# Designing a minibinder for L-fuculose-phosphate aldolase

Target, bacterial L-fuculose-phosphate aldolase: MNAVVAEKVVDLPRKELSEFARKAQQEIQEAGKALLDWGTLSTRGKGAYNAGIRIPGEDKFVLGAFGGAVVVGFDGAHYEGEINRGLKEVIGVYSAVFTERPDINAVLHTHSPYLTAHAIAHKPFRIQYWSLAKKAGADEIPLSDWAPRYAPEPIIKSLRAHPAAPAVLLRNRGLFAWGKGSLLDVADLLNKLEEGAEIAVYSSLLGGGQDLPEGALDTFLQQRQG

Starting binder: ETLRERLLAKAERWAAGDAEDIREAYAAVPDEDEFKENDMKADLADAQMIFIVLRERIQNAQSDAQLRIVLRQMKLRYPKQPAEDPDDSDDDD

In silico complex, binder last:
Amino acid sequence: MNAVVAEKVVDLPRKELSEFARKAQQEIQEAGKALLDWGTLSTRGKGAYNAGIRIPGEDKFVLGAFGGAVVVGFDGAHYEGEINRGLKEVIGVYSAVFTERPDINAVLHTHSPYLTAHAIAHKPFRIQYWSLAKKAGADEIPLSDWAPRYAPEPIIKSLRAHPAAPAVLLRNRGLFAWGKGSLLDVADLLNKLEEGAEIAVYSSLLGGGQDLPEGALDTFLQQRQG
Amino acid sequence: ETLRERLLAKAERWAAGDAEDIREAYAAVPDEDEFKENDMKADLADAQMIFIVLRERIQNAQSDAQLRIVLRQMKLRYPKQPAEDPDDSDDDD
């Protein structure tokens, strides 16, 4: 059967997910549910959630939300699953991040309130909470230039300018977060970043936050290298 | 029938993936829309996960005031629109 299809290839994606993609779909659903349970994602309105997981050894990734997932190549080719408008809209960002950073295994997108508040205020999120800076390995979450229709170029520009940052804020929209660990690791850090962003909003009401001592984070990160 | 009982009945149906309102809203989408079925499936899945969470909040609510907060969250609008580029002039319905 399969050999006959090879001569008249209709380049249509498979509806069924491969074993890796099905497992990744479950991980995406579990991470999203954790974010809802923690309150990082809002249940009060139109909250965005999608996430992607690199497929090892291939130039492809799994992209999904609470429903079905798709397998997409870095070139945008659609290999598996049933695509919808929400996933189609963001493919370019995921493909660009995975292409730019081979070390990144997982990426996720959301409109969590306090990080989004920084995105709407057009302010980078400066990480002035020591415990968070240590965990994030960075003292700033950058703000991208305007990215109409999820254009990837402003996001990649921010990623290149701030290679240690685990996320980027999108002006007037929300954020993308990423990491080299599991998707749940990225979601866990995102939940902590959201708490830090909330604290930053409150410290601004008390006269503004104070930056970490110069060099303290760098010293800590150098000592952790081992 | 108490407020908790009414809210829980809706939440149980939607948490099971049986969100009639969503299917009805998609009936108005033209059949030639190539994403109609997949967008509906995505909306059903999103609502299902949200209502799994809201069901727990209904069960744990300790007052009618807390239940009324959940009621407001149960008034989700469908079909959902994809995330929009604010530079585009399309309506956000």

All structures and binding changes here are computed predictions, not measurements.

## p.Lys41Leu + p.Ala42Pro + p.Ala45Gly

What happens to binding when the starting binder carries these replacements?

Prediction: Binding probably deteriorates sharply. Position 41 loses its salt bridge to target Glu82, Gly45 only grazes target Phe66 where alanine packed, and the pose shifts. Proline and glycine may also destabilize the binder's second helix, which holds all three sites. The starting design remains the parent.

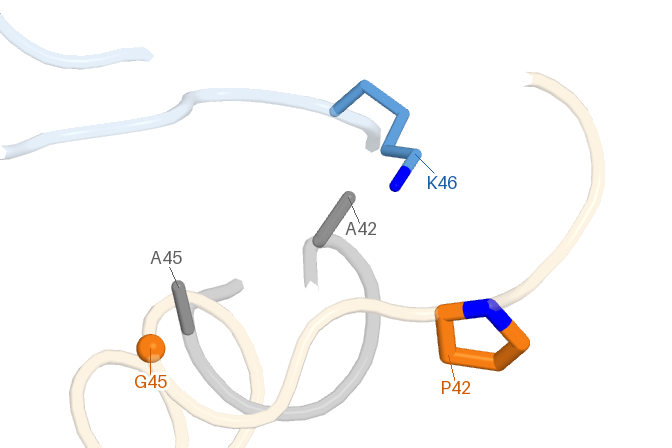
Close-up of p.Ala45Gly and p.Ala42Pro near target Lys46, with the old binder laid onto the new pose (old side chains gray, new orange, target blue). Here and below, any dashes link polar atoms that lie close in one sampled model; a bond that most other predictions lack is treated as absent in the text.

## p.Phe35Ile + p.Asp39Tyr + p.Gln81Arg

Does this combination raise, lower or preserve binding?

Prediction: It lowers it greatly, and the mutant has no reliable pose. In the parent, loop residue Phe35 rests on target Ile83, Asn84, Arg85 and Lys88, Asp39 forms a salt bridge and hydrogen bond with Arg85, and Gln81 makes no stable contact. Disturbing two neighbors of Arg85 at once may be the cause.

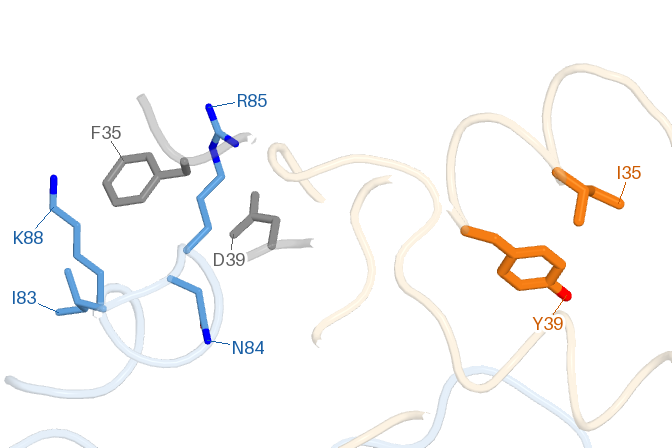
p.Phe35Ile and p.Asp39Tyr laid onto the parent's pose, beside target Ile83, Asn84, Arg85 and Lys88.

## p.Asn38Asp + p.Leu54Tyr + p.Asp88Glu

Is this mutant worse at binding than the parent?

Prediction: Yes, it is worse. Asp38 loses asparagine's hydrogen bond to the backbone of target Ile83 and brings a negative charge near target Glu82. This plausibly outweighs Tyr54's new packing and hydrogen bond with target Thr43. Binder position 88 has no steady contact either way.

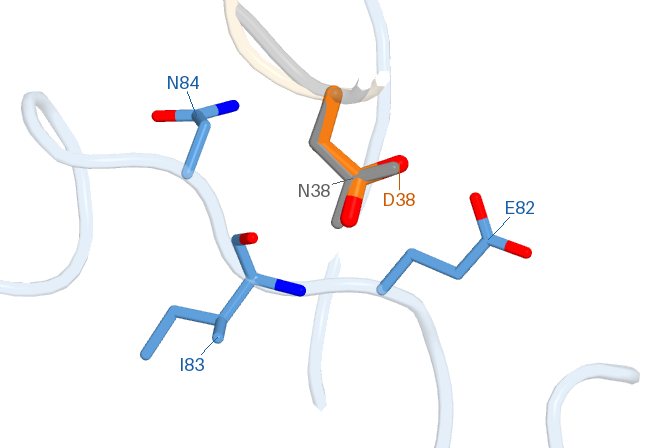
p.Asn38Asp with target Glu82, Ile83 and Asn84.

## p.Glu1Gly + p.Asp43Tyr + p.Asp46Ser

Is this mutant going to bind the target worse?

Prediction: No, better. On the second helix, Tyr43 packs against target Lys46 where aspartate had no steady contact. Ser46 keeps a light touch on target Phe66 and now also brushes Lys46 and Gly47. Binder position 1 stays out of contact. Elsewhere, binder Val53 gains packing on target Lys33, and Arg57 bonds to the backbone of target Leu36. No single replacement can take the credit, and all three enter the new parent.

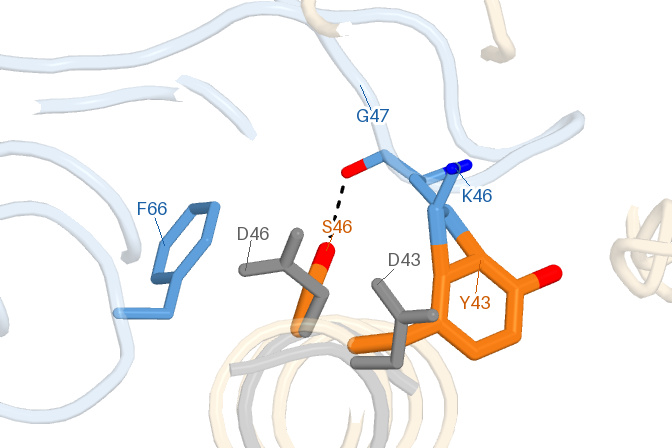
p.Asp46Ser and p.Asp43Tyr with target Lys46, Gly47 and Phe66.

## p.Tyr43Asp

What does this reversion do to affinity?

Prediction: Nothing meaningful. Asp43 trades tyrosine's packing on target Lys46 for a salt bridge, while binder Ala45 loses its packing on target Phe66. Tyrosine therefore seems unnecessary for the previous gain, leaving Ser46 the likelier contributor, though it is not tested alone. The parent keeps Tyr43.

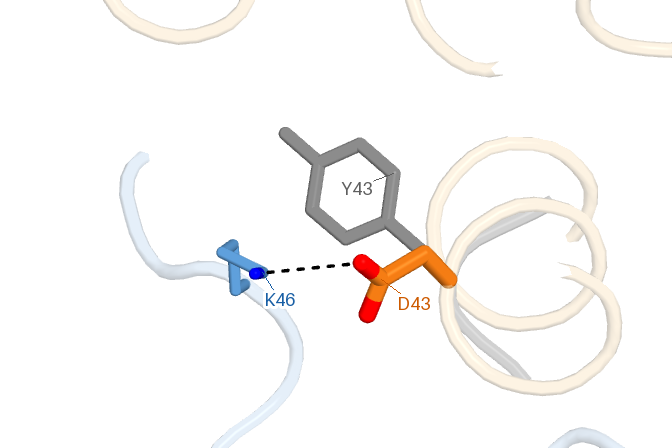
p.Tyr43Asp beside target Lys46.

## p.Asp39Gln

What happens to binding with this replacement?

Prediction: Binding probably improves. Position 39, on the second helix, gives up its salt bridge with target Arg85 but now hydrogen-bonds to the backbones of both Arg85 and Gly86. The longer, neutral amide seems to suit this stretch of backbone better than a short acid. Binder Arg77 also gains packing on target Thr43 and Arg44. This mutant becomes the parent.

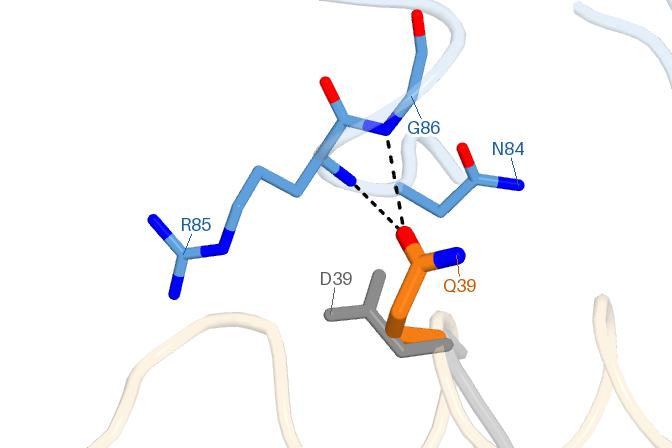
p.Asp39Gln with target Asn84, Arg85 and Gly86.

## p.Leu76His

Does this replacement raise, lower or preserve binding?

Prediction: It preserves it. On the binder's third helix, histidine packs against target Arg44 as leucine does, suggesting that this contact tolerates a polar ring. Leu76 stays.

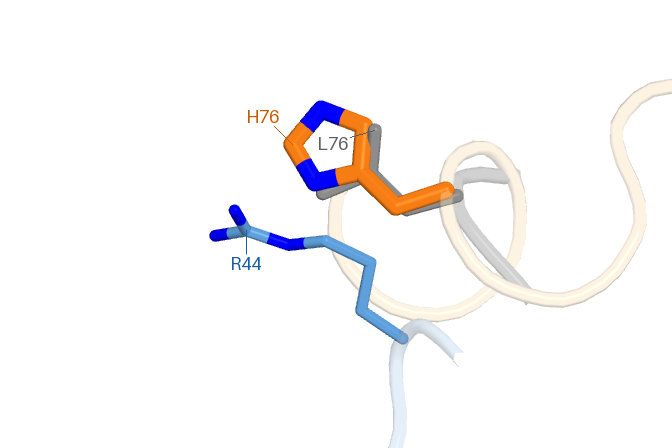
p.Leu76His beside target Arg44.

## p.Leu76Met

Is this mutant worse at binding than the parent?

Prediction: No, it is equivalent. Flexible methionine also lies against target Arg44, so the exact shape of this side chain appears to matter little. The parent is unchanged.

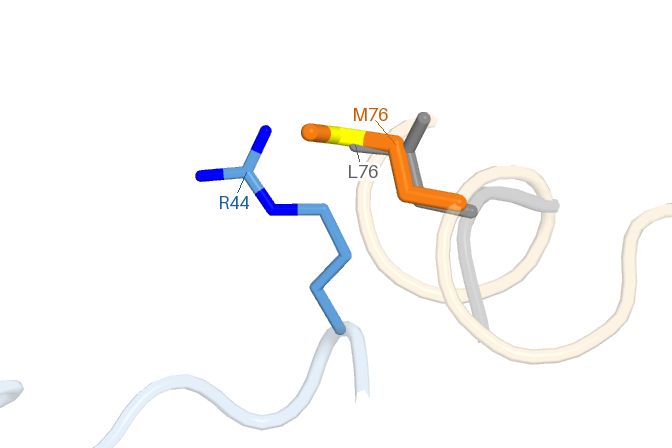
p.Leu76Met beside target Arg44.

## p.Ala45Tyr + p.Ile50Glu + p.Ile52Leu

Is this mutant going to bind the target worse?

Prediction: Yes, far worse, with no dependable pose. In the parent's second helix, Ala45 sits against target Phe66, Ile50 packs on Leu36 and Thr43, and Ile52 skims Lys33. Tyrosine may be too bulky for alanine's space, and glutamate may put a charge where nonpolar packing is needed, but these effects cannot be separated.

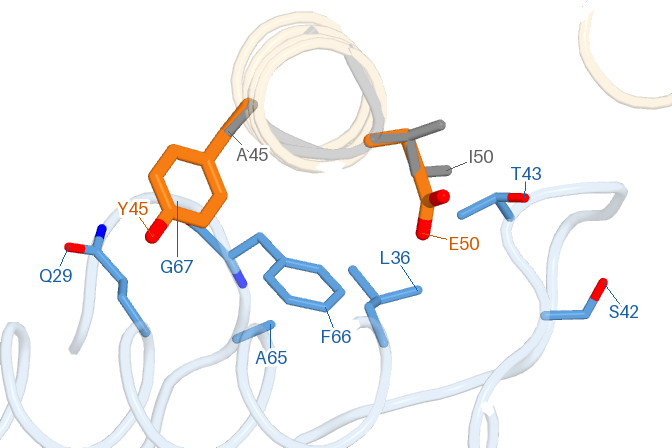
p.Ala45Tyr and p.Ile50Glu laid onto the parent's pose, with target residues including Leu36, Thr43 and Phe66.

## p.Asp33Met

What does this replacement do to affinity?

Prediction: Affinity holds steady. The binder loop loses a salt bridge to target Arg85, which methionine only brushes. That charge pair seems to contribute little, as is common for solvent-exposed ones. Asp33 stays.

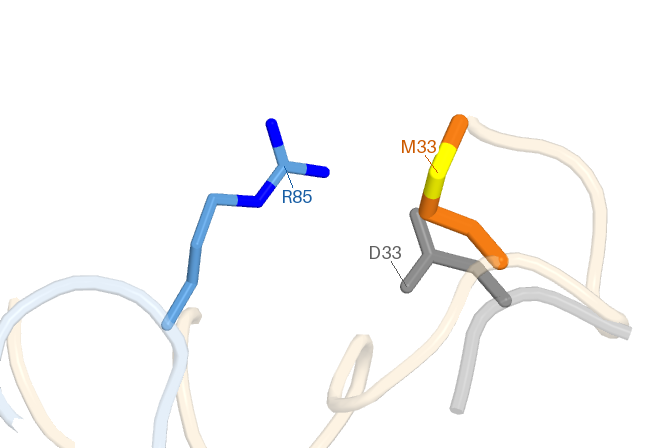
p.Asp33Met beside target Arg85.

## p.Gln39Val

What happens to binding when the parent carries this replacement?

Prediction: Binding probably deteriorates. Valine's side chain cannot make glutamine's hydrogen bonds to target Arg85 and Gly86, and it merely grazes Asn84 and Arg85. Binder Asn38 also stops packing on target Ile83. Both reach and polarity appear useful at position 39, so Gln39 is retained.

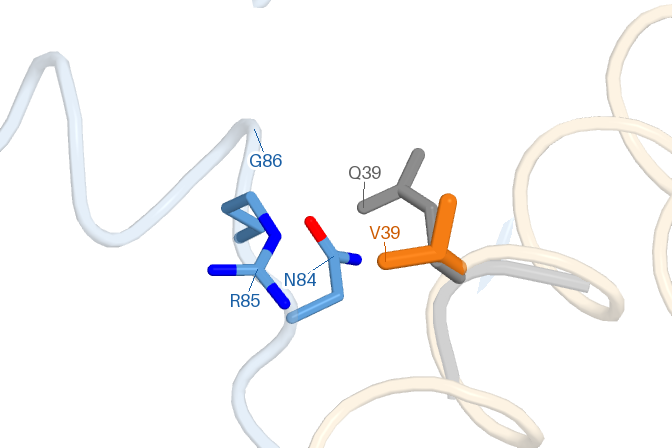
p.Gln39Val with target Asn84, Arg85 and Gly86.

## p.Phe35Gln + p.Lys41Arg + p.Arg77Glu

Does this combination raise, lower or preserve binding?

Prediction: It lowers it greatly. Gln35 bonds to the backbone of target Arg85, but of phenylalanine's packing partners it keeps only Asn84. Arg41 maintains the salt bridge to target Glu82, while Glu77 still packs on Thr43 and Arg44 and adds a hydrogen bond to Arg44's backbone. Lost hydrophobic cover at position 35 is a plausible cause, though the charge reversal at 77 may contribute.

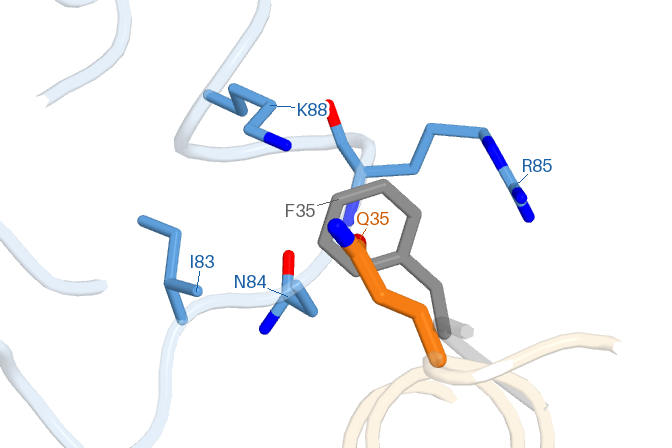
p.Phe35Gln with target Ile83, Asn84, Arg85 and Lys88.

## p.Phe35Tyr

Is this mutant worse at binding than the parent?

Prediction: No, it is equivalent. Tyrosine's ring covers target Ile83, Asn84, Arg85 and Lys88 just as phenylalanine's does, and the hydroxyl brings no apparent benefit. Phe35 stays.

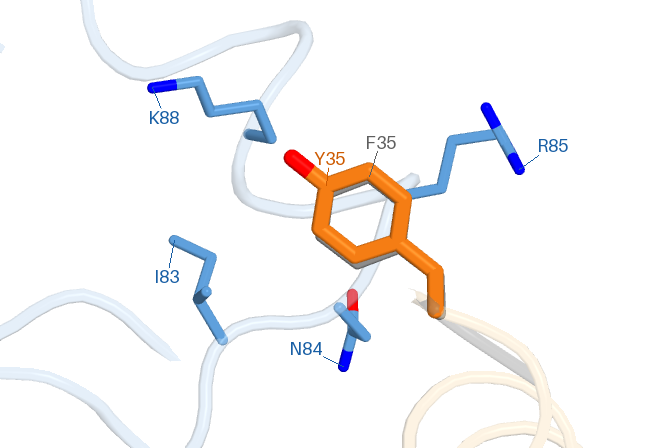
p.Phe35Tyr with target Ile83, Asn84, Arg85 and Lys88.

## p.Asp33Phe + p.Leu76Ala + p.Arg77Gln

Is this mutant going to bind the target worse?

Prediction: Yes, worse. Phe33 loses contact with target Arg85, Ala76 still packs on target Arg44, and Gln77 only skims target residues 43 to 46, where arginine packed on Thr43 and Arg44. New salt bridges from binder Asp18 and Glu34 to target Lys46 and Lys88 do not compensate. Since positions 33 and 76 tolerate other replacements, losing Arg77 is a reasonable but unconfirmed suspect.

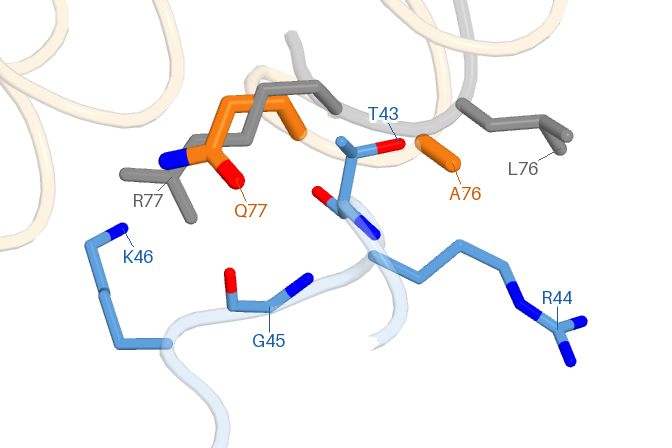
p.Arg77Gln and p.Leu76Ala with target Thr43, Arg44, Gly45 and Lys46.

## p.Phe35Leu

What does this replacement do to affinity?

Prediction: Nothing meaningful. Leucine gives up packing on target Asn84 and Lys88 but keeps Ile83 and Arg85. Hydrophobic contact with that pair seems sufficient, even without a ring. The parent keeps Phe35.

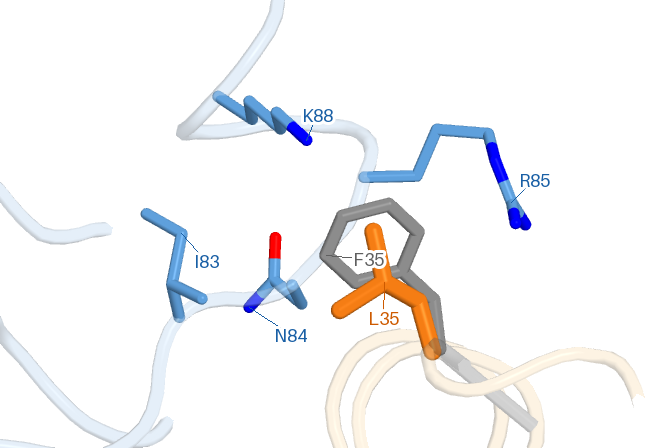
p.Phe35Leu with target Ile83, Asn84, Arg85 and Lys88.

## What this target wants from a binder

The best design carries p.Glu1Gly + p.Asp39Gln + p.Asp43Tyr + p.Asp46Ser and is predicted to bind far better than the starting binder.

Final binder: GTLRERLLAKAERWAAGDAEDIREAYAAVPDEDEFKENQMKAYLASAQMIFIVLRERIQNAQSDAQLRIVLRQMKLRYPKQPAEDPDDSDDDD

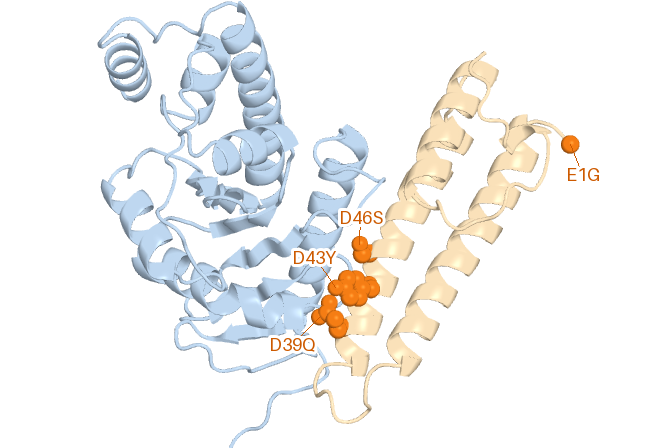
The final complex, with the target pale blue, the binder pale orange and side chains that differ from the start as orange spheres.

Around target residues 82 to 88, the predictions favor a sizable hydrophobic side chain at binder position 35 (Phe, Tyr or Leu) and glutamine at 39 to reach the backbone. The best design also keeps Asn38 bonded to target Ile83 and Lys41 paired with target Glu82.

Further along the second helix, the favored design sets small Ala45 against target Phe66, with Ser46 beside it. Nonpolar Met49, Ile50, Val53 and Leu54 cover target Lys33, Leu36, Thr43 and Phe66, and Arg77 from the third helix rests on Thr43 and Arg44. Binder positions 33, 43 and 76 appear more forgiving.

The predictions argue against valine at 39. Less certainly, because these replacements come only in combinations, they disfavor glutamine at 35, acids at 38 or 50, proline at 42, glycine or tyrosine at 45, and giving up Arg77.